Fitting a nanobody to a Campylobacter DUF2018 protein

This site poses two chemical problems at once. Its acidic side chains need polar or positively charged partners, while the greasy patches beside them are best shielded from water. A binder has to serve both within a small area. The target is a DUF2018 domain-containing protein from Campylobacter, possibly just one domain of it.

Target: MDLQIQKCIDLLNRYKDELTYEQYKQNLSIIGNSAIEGMYLDEEDIFDLIRIDRGEDSEDIMNEKLRAWGVK

Starting nanobody: EVQLVESGGGLVQPGGSLRLSCAASGVTSSNNDMGWFRQAPGKGREFVATHPTFLGIPRTNYADSVKGRFTISRDNAGNSVYLQMNSLRAEDTAVYYCLFRERRTGPEEESYLYWGQGTQVTVSS

In silico complex, binder last:
């Protein structure tokens, strides 16, 4: 197993009790599919997935990052 | 320690083209976010283009003033970023800075921005 994938799974598992079974499965699928495409997720991506599972809009999260750059 | 080396600046006539490059060293992650800002004489810093990654998907963002004329790209290794500047105008004259955003490793960590030393672009007839 790729070490980066396992790091992401281990981090996701720290939040498992906060997630529905379907949210957990969805997040695992995102980690795995990204790795198949060669686009490995990192810790920041896992925290963003948890924020989305908590109900935050993904575009709001992206806009937050752009504002931190001074883009908006 | 992350170090950024910009190159490709120079003097060019209006309507001309330049390609800026920035190489990052001291990088240990493949998901680094990089981009370009510029500062014209007597003005504040201005966003030009960024190439971040969000949920494993690379994105591109441009300032309205450069859309359709400038293109940001990265190499396959992700440690270099490029800015192809076409149809240059006098108002594009500025020092162009490479930026590198360090990815967070904890939920409460602040992202850290690294700036290059800048490369001068002068558009003059």
């Amino acid at each position: 197993m790729d070490l980066q994938i396992q790091k992401c799974i281990d981090l996701l598992n720290r939040y498992k009790d906060e997630l529905t079974y379907e949210q957990y499965k969805q997040n695992l699928s995102i980690i795995g599919n990204s790795a198949i495409e060669g686009m490995y997720l990192d810790e920041e991506d896992i925290f963003d997935l948890i924020r989305i599972d908590r109900g935050e809009d993904s575009e709001d999260i992206m806009n937050e990052k752009l504002r931190a750059w001074g883009v908006k | 320690e992350v170090q950024l080396v910009e190159s490709g600046g120079g003097l060019v006539q209006p309507g001309g083209s330049l390609r800026l490059s920035c190489a990052a060293s001291g990088v240990t992650s493949s998901n680094n976010d990089m981009g370009w800002f510029r500062q014209a004489p007597g003005k504040g810093r201005e966003f030009v283009a960024t190439h971040p990654t969000f949920l494993g998907i690379p994105r591109t963002n441009y300032a309205d003033s450069v859309k359709g004329r400038f293109t940001i790209s990265r190499d396959n290794a992700g440690n270099s970023v490029y800015l192809q500047m076409n149809s240059l105008r006098a108002e594009d004259t500025a020092v162009y800075y490479c930026l590198f955003r360090e990815r967070r490793t904890g939920p409460e960590e602040e992202s850290y921005l690294y700036w290059g030393q800048g490369t001068q672009v002068t558009v003059s007839s």

Every structure and every effect on binding described here was computed, not measured. Numbering is sequential along each chain and follows no antibody scheme.

At the start, the nanobody's CDR3 loop faced the target's acidic D42, E44 and D45. CDR2 lay against its helices, and several binder side chains surrounded its W69. A script chose the mutations, and each mutant was built on and compared with the current lead, initially the starting design.

1. R103Y, S111F and L113G, all in CDR3, sent computed binding sharply down. R103 had formed salt bridges with the target's D42, E44 and D45, whereas S111 and L113 had made little or no contact. The mutant could not be placed with confidence. Losing a positive charge beside three acids is a plausible cause, but the mutations were not separated.

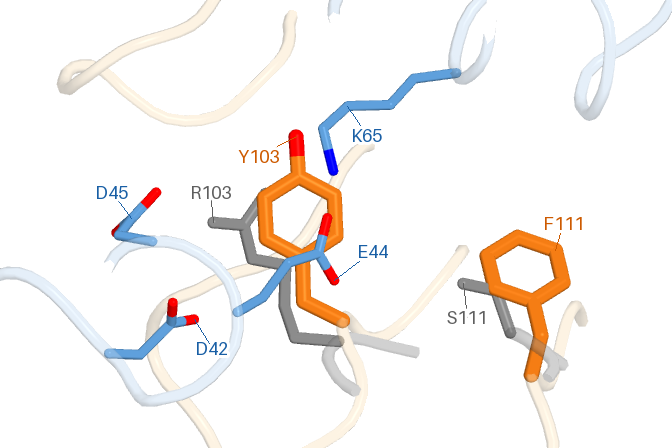
R103Y and S111F overlaid on the earlier pose near target D42, E44, D45 and K65, with old side chains gray, new ones orange and target residues blue. Throughout, dashed lines are the polar contacts of just the one model drawn; a bond that most other predictions lack is treated as absent in the text.

2. With F54M in CDR2, computed binding went down. The phenylalanine had nestled among the target's D48, S58, I61, M62 and K65, and the mutant had no reliable pose. Methionine is hydrophobic too, but its flexible chain probably substitutes poorly for a broad, rigid ring.

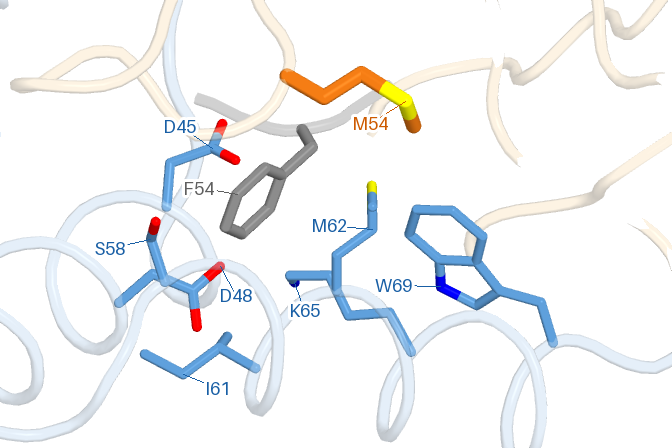
F54M beside target D48, S58, I61, M62 and K65.

3. F54P brought a steep fall in computed binding and left the pose uncertain. Proline lacks the reach to fill the same hollow, and it constrains the backbone, so it may have disturbed CDR2 as well.

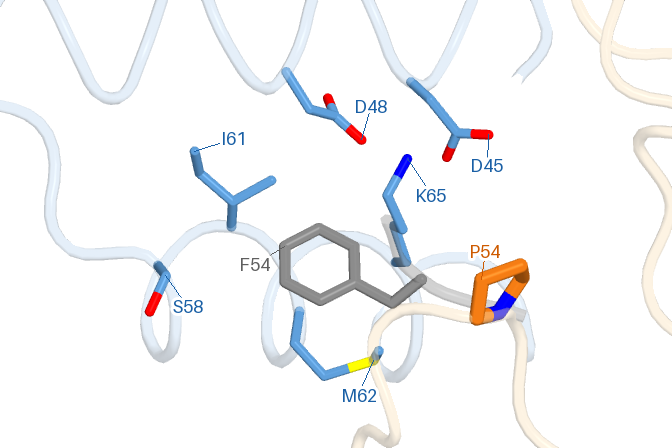
F54P overlaid on the earlier pose near target S58, I61, M62 and K65.

4. Computed binding went up with L113F in CDR3. Leucine had only grazed the target's A68, while phenylalanine rested against both A68 and W69. The larger ring apparently covered more nonpolar surface, though the binder's D33 lost touch with W69. This mutant became the current lead.

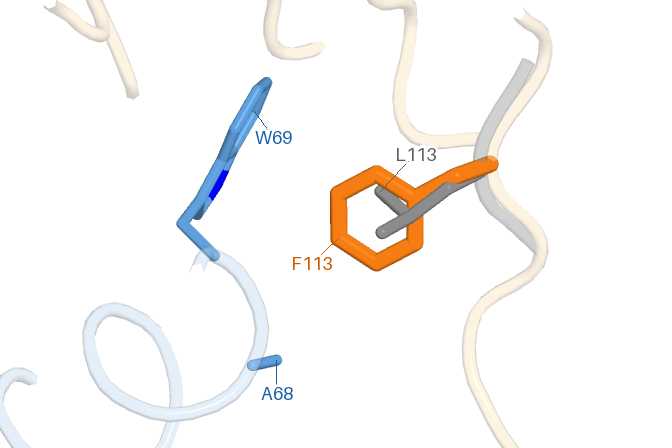
L113F beside target A68 and W69.

5. T50V in CDR2 lowered computed binding sharply. Valine swaps threonine's hydroxyl for a methyl, and both touched the target's W69. Elsewhere, the binder's D33 regained W69, while its R104 lost salt bridges to the target's E44 and D48 and moved away from the like-charged K65. The lost bridges may have mattered, but the local contacts do not explain the drop.

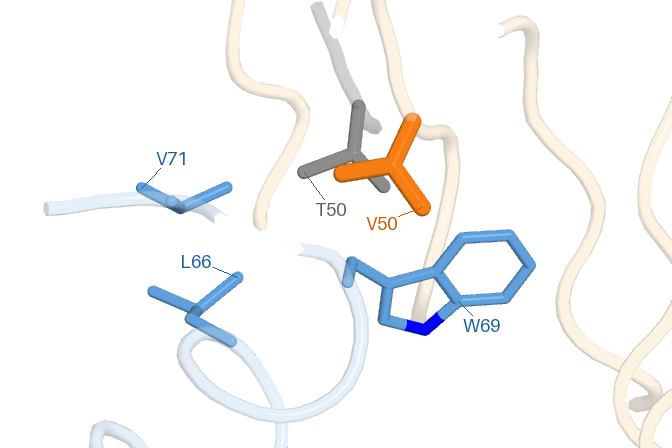
T50V near target L66, W69 and V71.

6. After L55I in CDR2, computed binding went far down. Leucine had lain against the target's D45 and L49, with a backbone hydrogen bond to D45. Isoleucine is the same size but branches nearer the backbone. It may have fitted this version of the loop badly, though no trustworthy pose emerged to show how.

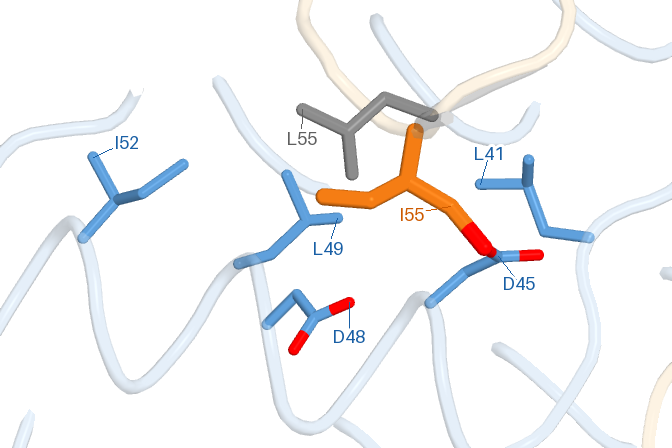
L55I near target D45, D48 and L49.

7. Combining P52L and L55G in CDR2 with R101I in CDR3 caused a large fall in computed binding. P52 had touched the target's M62, and R101 had paired with its E44 and leaned on W69. The mutant gave up both that positive charge and the L55 side chain. With three mutations and an unresolved pose, none could be singled out.

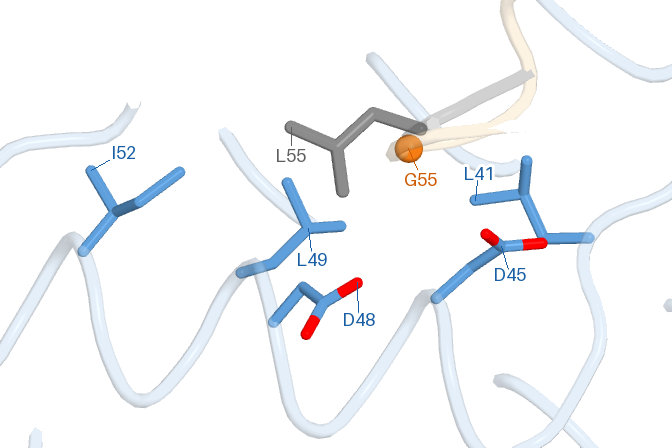
L55G near target L41, D45, D48 and L49.

8. F113I took computed binding down a long way. Isoleucine merely brushed the target's A68 and no longer reached W69, and the binder's framework N61 lost contact with the target's L66. Like the original leucine, it seemed unable to cover what the ring covered.

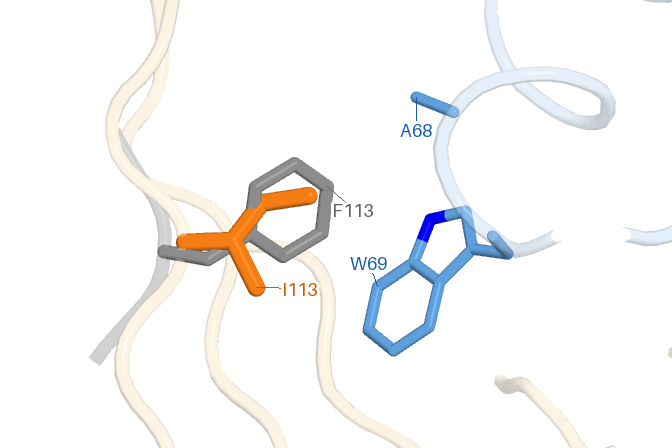
F113I beside target A68 and W69.

9. For L55I together with the CDR3 mutations G106V and F113L, computed binding dropped steeply. G106 had only skimmed the target's F47, and no dependable pose showed where valine would go. The mutant repeated a mutation that had already hurt this lead and undid one that had helped, so valine's own effect was unknown.

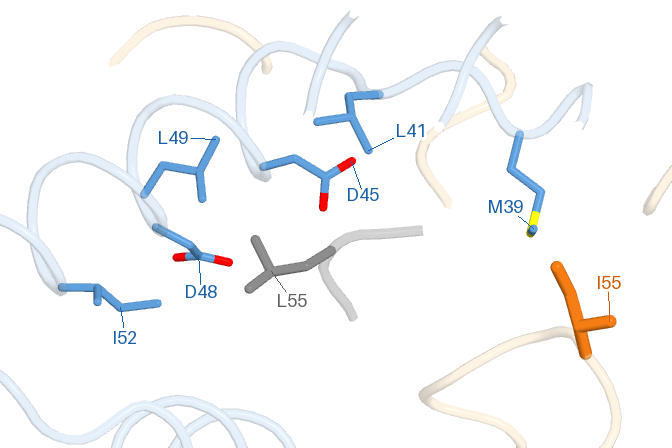
L55I overlaid on the earlier pose near target D45, D48 and L49.

10. F54L and P58R in CDR2, with P107I in CDR3, reduced computed binding. The nanobody adopted a different pose. L54 kept only the target's M62 from the ring's former neighbours, and R58 moved from the fringe of M39 to M62 too. Position 107 left the target's F47 for K7, D42 and E43. These contacts probably reflected the overall shift more than any one side chain's preference.

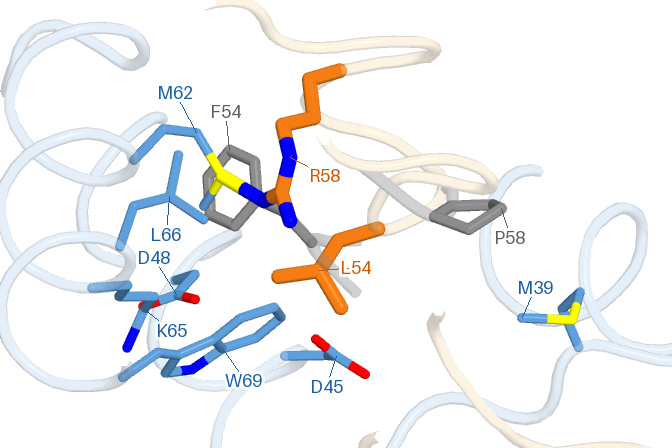
F54L and P58R near target M39, D48, M62 and K65.

11. On its own, F54L drove computed binding far down, with no convincing placement on the target. Leucine retains much of phenylalanine's greasy bulk, which suggests that the hollow beside the target's I61 and M62 also rewards a flat shape.

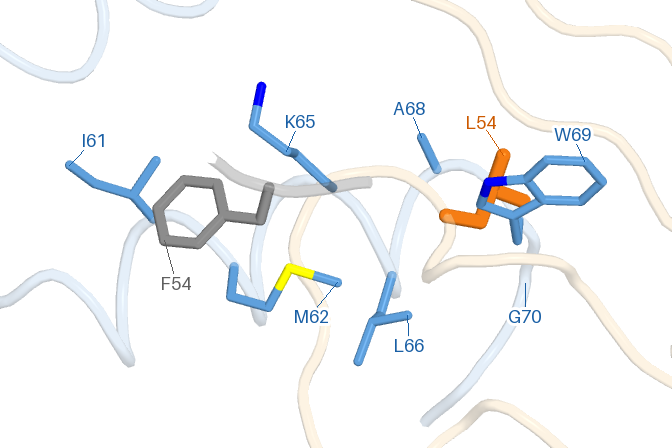
F54L overlaid on the earlier pose near target I61, M62 and K65.

12. Computed binding fell heavily with F54V, and the pose was again in doubt. Valine is shorter still and presumably could not span the distance from the target's D48 to its K65. The current lead kept its phenylalanine.

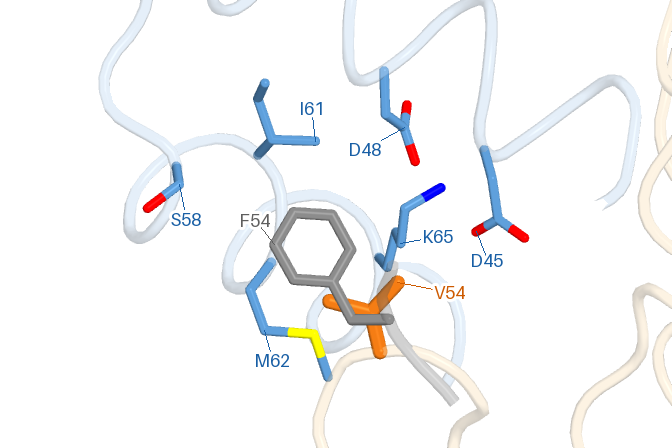
F54V overlaid on the earlier pose near target D48, S58, I61, M62 and K65.

13. P52L alone raised computed binding. Both residues touched the target's M62, so leucine may have fitted the methionine more snugly or relaxed the CDR2 backbone. The contacts do not settle this, especially as the binder's R101 left the target's W69 and R103 approached the like-charged K65. This mutation, earlier part of the unsuccessful mutant 7, joined L113F in the current lead.

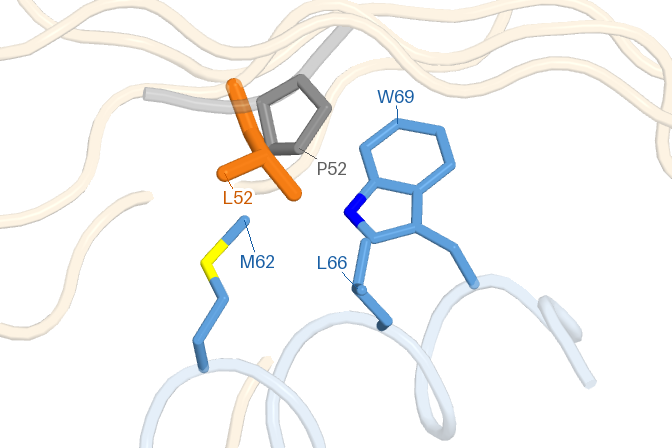
P52L near target M62, L66 and W69.

14. With L55I, G106S and F113L, computed binding went down. I55 kept the backbone hydrogen bond to the target's D45 and touched D48 as well as L49, while S106 stayed at the edge of the target's F47. The binder's N31 gained a hydrogen bond to D45, and R103 settled against D42. L113 touched W69 but lost A68. Giving up the ring may have outweighed the gains, though this was not isolated.

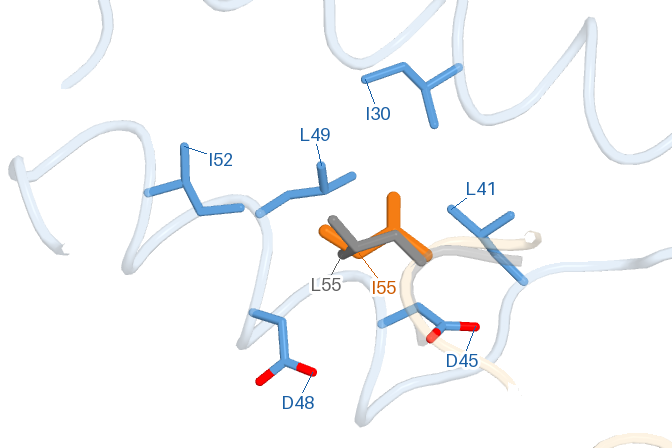
L55I near target D45, D48 and L49.

15. T50V, L55I and I57R, all in CDR2, moved computed binding up. I57 had had no lasting partner, but arginine formed a salt bridge with the target's E37 and lay along M39. V50 stayed on W69, I55 touched D45, D48 and L49, and the binder's N61 reached the target's V71. All three mutations entered the current lead, although two had been costly alone in an earlier one.

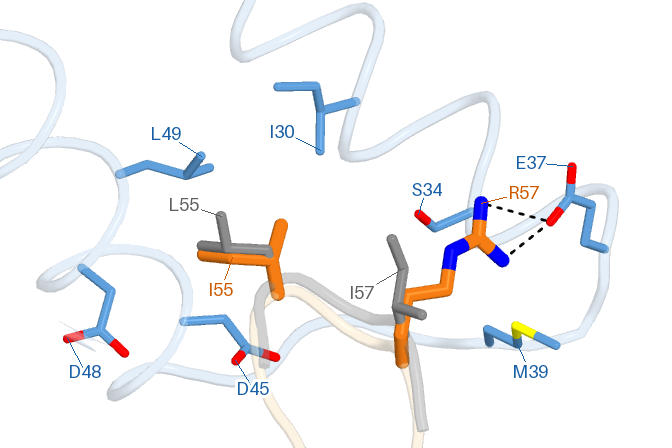
L55I and I57R near target E37, M39, D45, D48 and L49.

16. The reversal R57I brought computed binding down. The contacts with the target's E37 and M39 vanished, the binder's I55 no longer rested against D45, and its G56 lost a backbone hydrogen bond to that residue. This isolated the arginine's contribution. Its charged tip suits the glutamate and its hydrocarbon stem suits the methionine, and that anchor probably steadied the neighbouring loop.

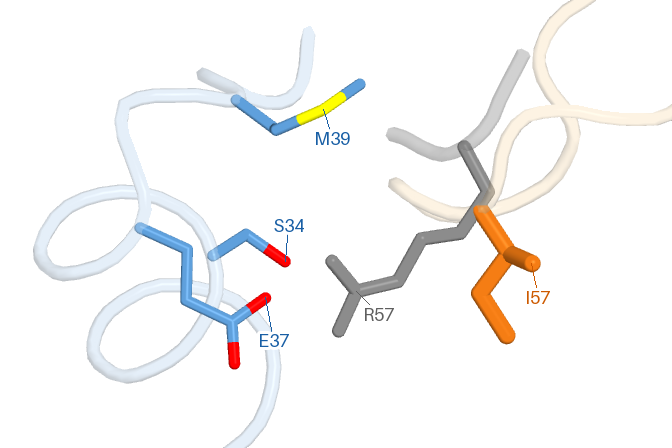
R57I near target S34, E37 and M39.

17. Under V50W, computed binding declined. Tryptophan kept contact with the target's W69 and added L66, but the binder's N61 lost the target's V71. The bulky ring may have crowded an already occupied spot, so an extra contact did not mean a better fit.

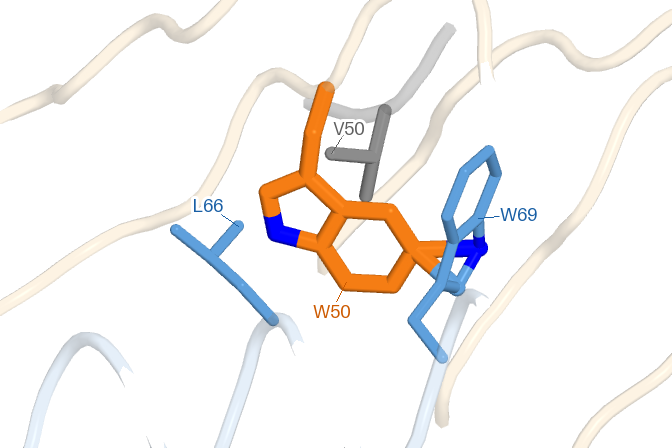
V50W beside target L66 and W69.

18. G35A in CDR1, V50T and R103K together lowered computed binding. Alanine touched the target's W69 more fully than glycine had, but T50 left it and only grazed L66 and V71. In the binder's framework, F47 lost W69 and N61 lost V71. K103 kept the salt bridge to the target's D42 but not those to E44 and D45, perhaps because lysine's single amino group spans less than arginine's broad tip. Either set of losses could have contributed.

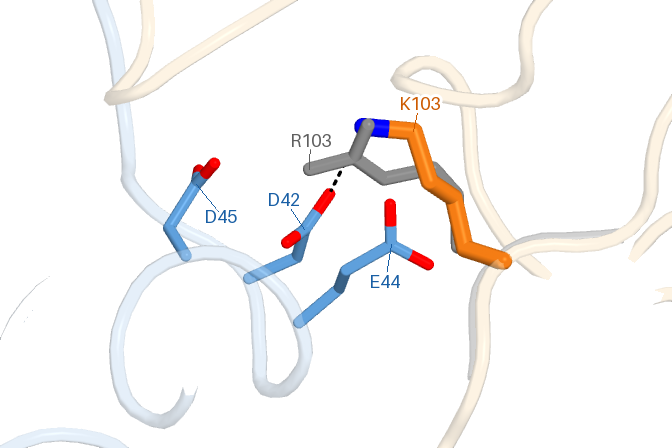
R103K beside target D42, E44 and D45.

19. G35R sent computed binding far down. Where glycine had scarcely met the target's W69, arginine pressed against it and hydrogen-bonded to its backbone. However, the binder's F47 and V50 both lost W69. The long, charged side chain apparently displaced nonpolar partners worth more than its new bond.

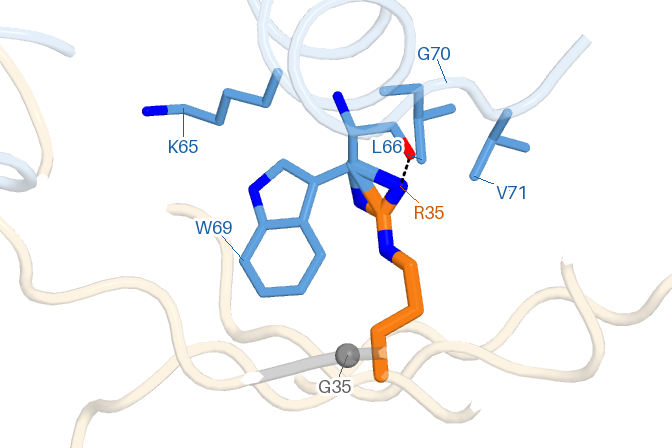
G35R near target K65, L66, W69 and V71.

The best design overall was mutant 15, carrying T50V, P52L, L55I, I57R and L113F. Its computed binding was far above that of the starting design, and its interface was predicted with confidence.

Final nanobody: EVQLVESGGGLVQPGGSLRLSCAASGVTSSNNDMGWFRQAPGKGREFVAVHLTFIGRPRTNYADSVKGRFTISRDNAGNSVYLQMNSLRAEDTAVYYCLFRERRTGPEEESYFYWGQGTQVTVSS

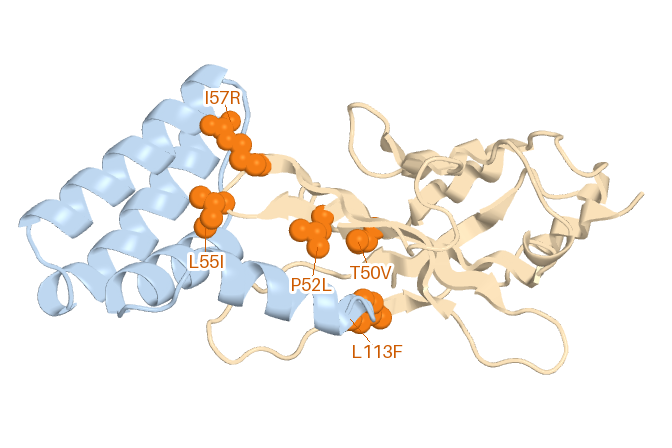
The final complex, with the target pale blue, the binder pale orange and the side chains that differ from the start as orange spheres.

The predictions favor two nonpolar anchors on this target. One is phenylalanine at binder position 54, in the hollow by the target's I61, M62 and K65, with leucine at binder position 52 also meeting M62. The other surrounds the target's W69, with phenylalanine at binder position 113, a compact side chain at 50, and the binder's F37, F47 and L99 alongside.

For the target's acids, the predictions favor arginine at binder position 57, facing E37 and M39. They also support keeping R101, R103 and R104 opposite the D42, E44 and D45 patch, although these were never tested singly. Binder position 55 appears to suit a branched hydrophobic residue near the target's L49, with its backbone bonded to D45. Isoleucine there and valine at 50 were part of a gain only in the company of L52 and R57.

The changes to avoid, by these predictions, are aliphatic replacements for the rings at binder positions 54 and 113, and bulky residues at 35 or 50 that crowd the target's W69.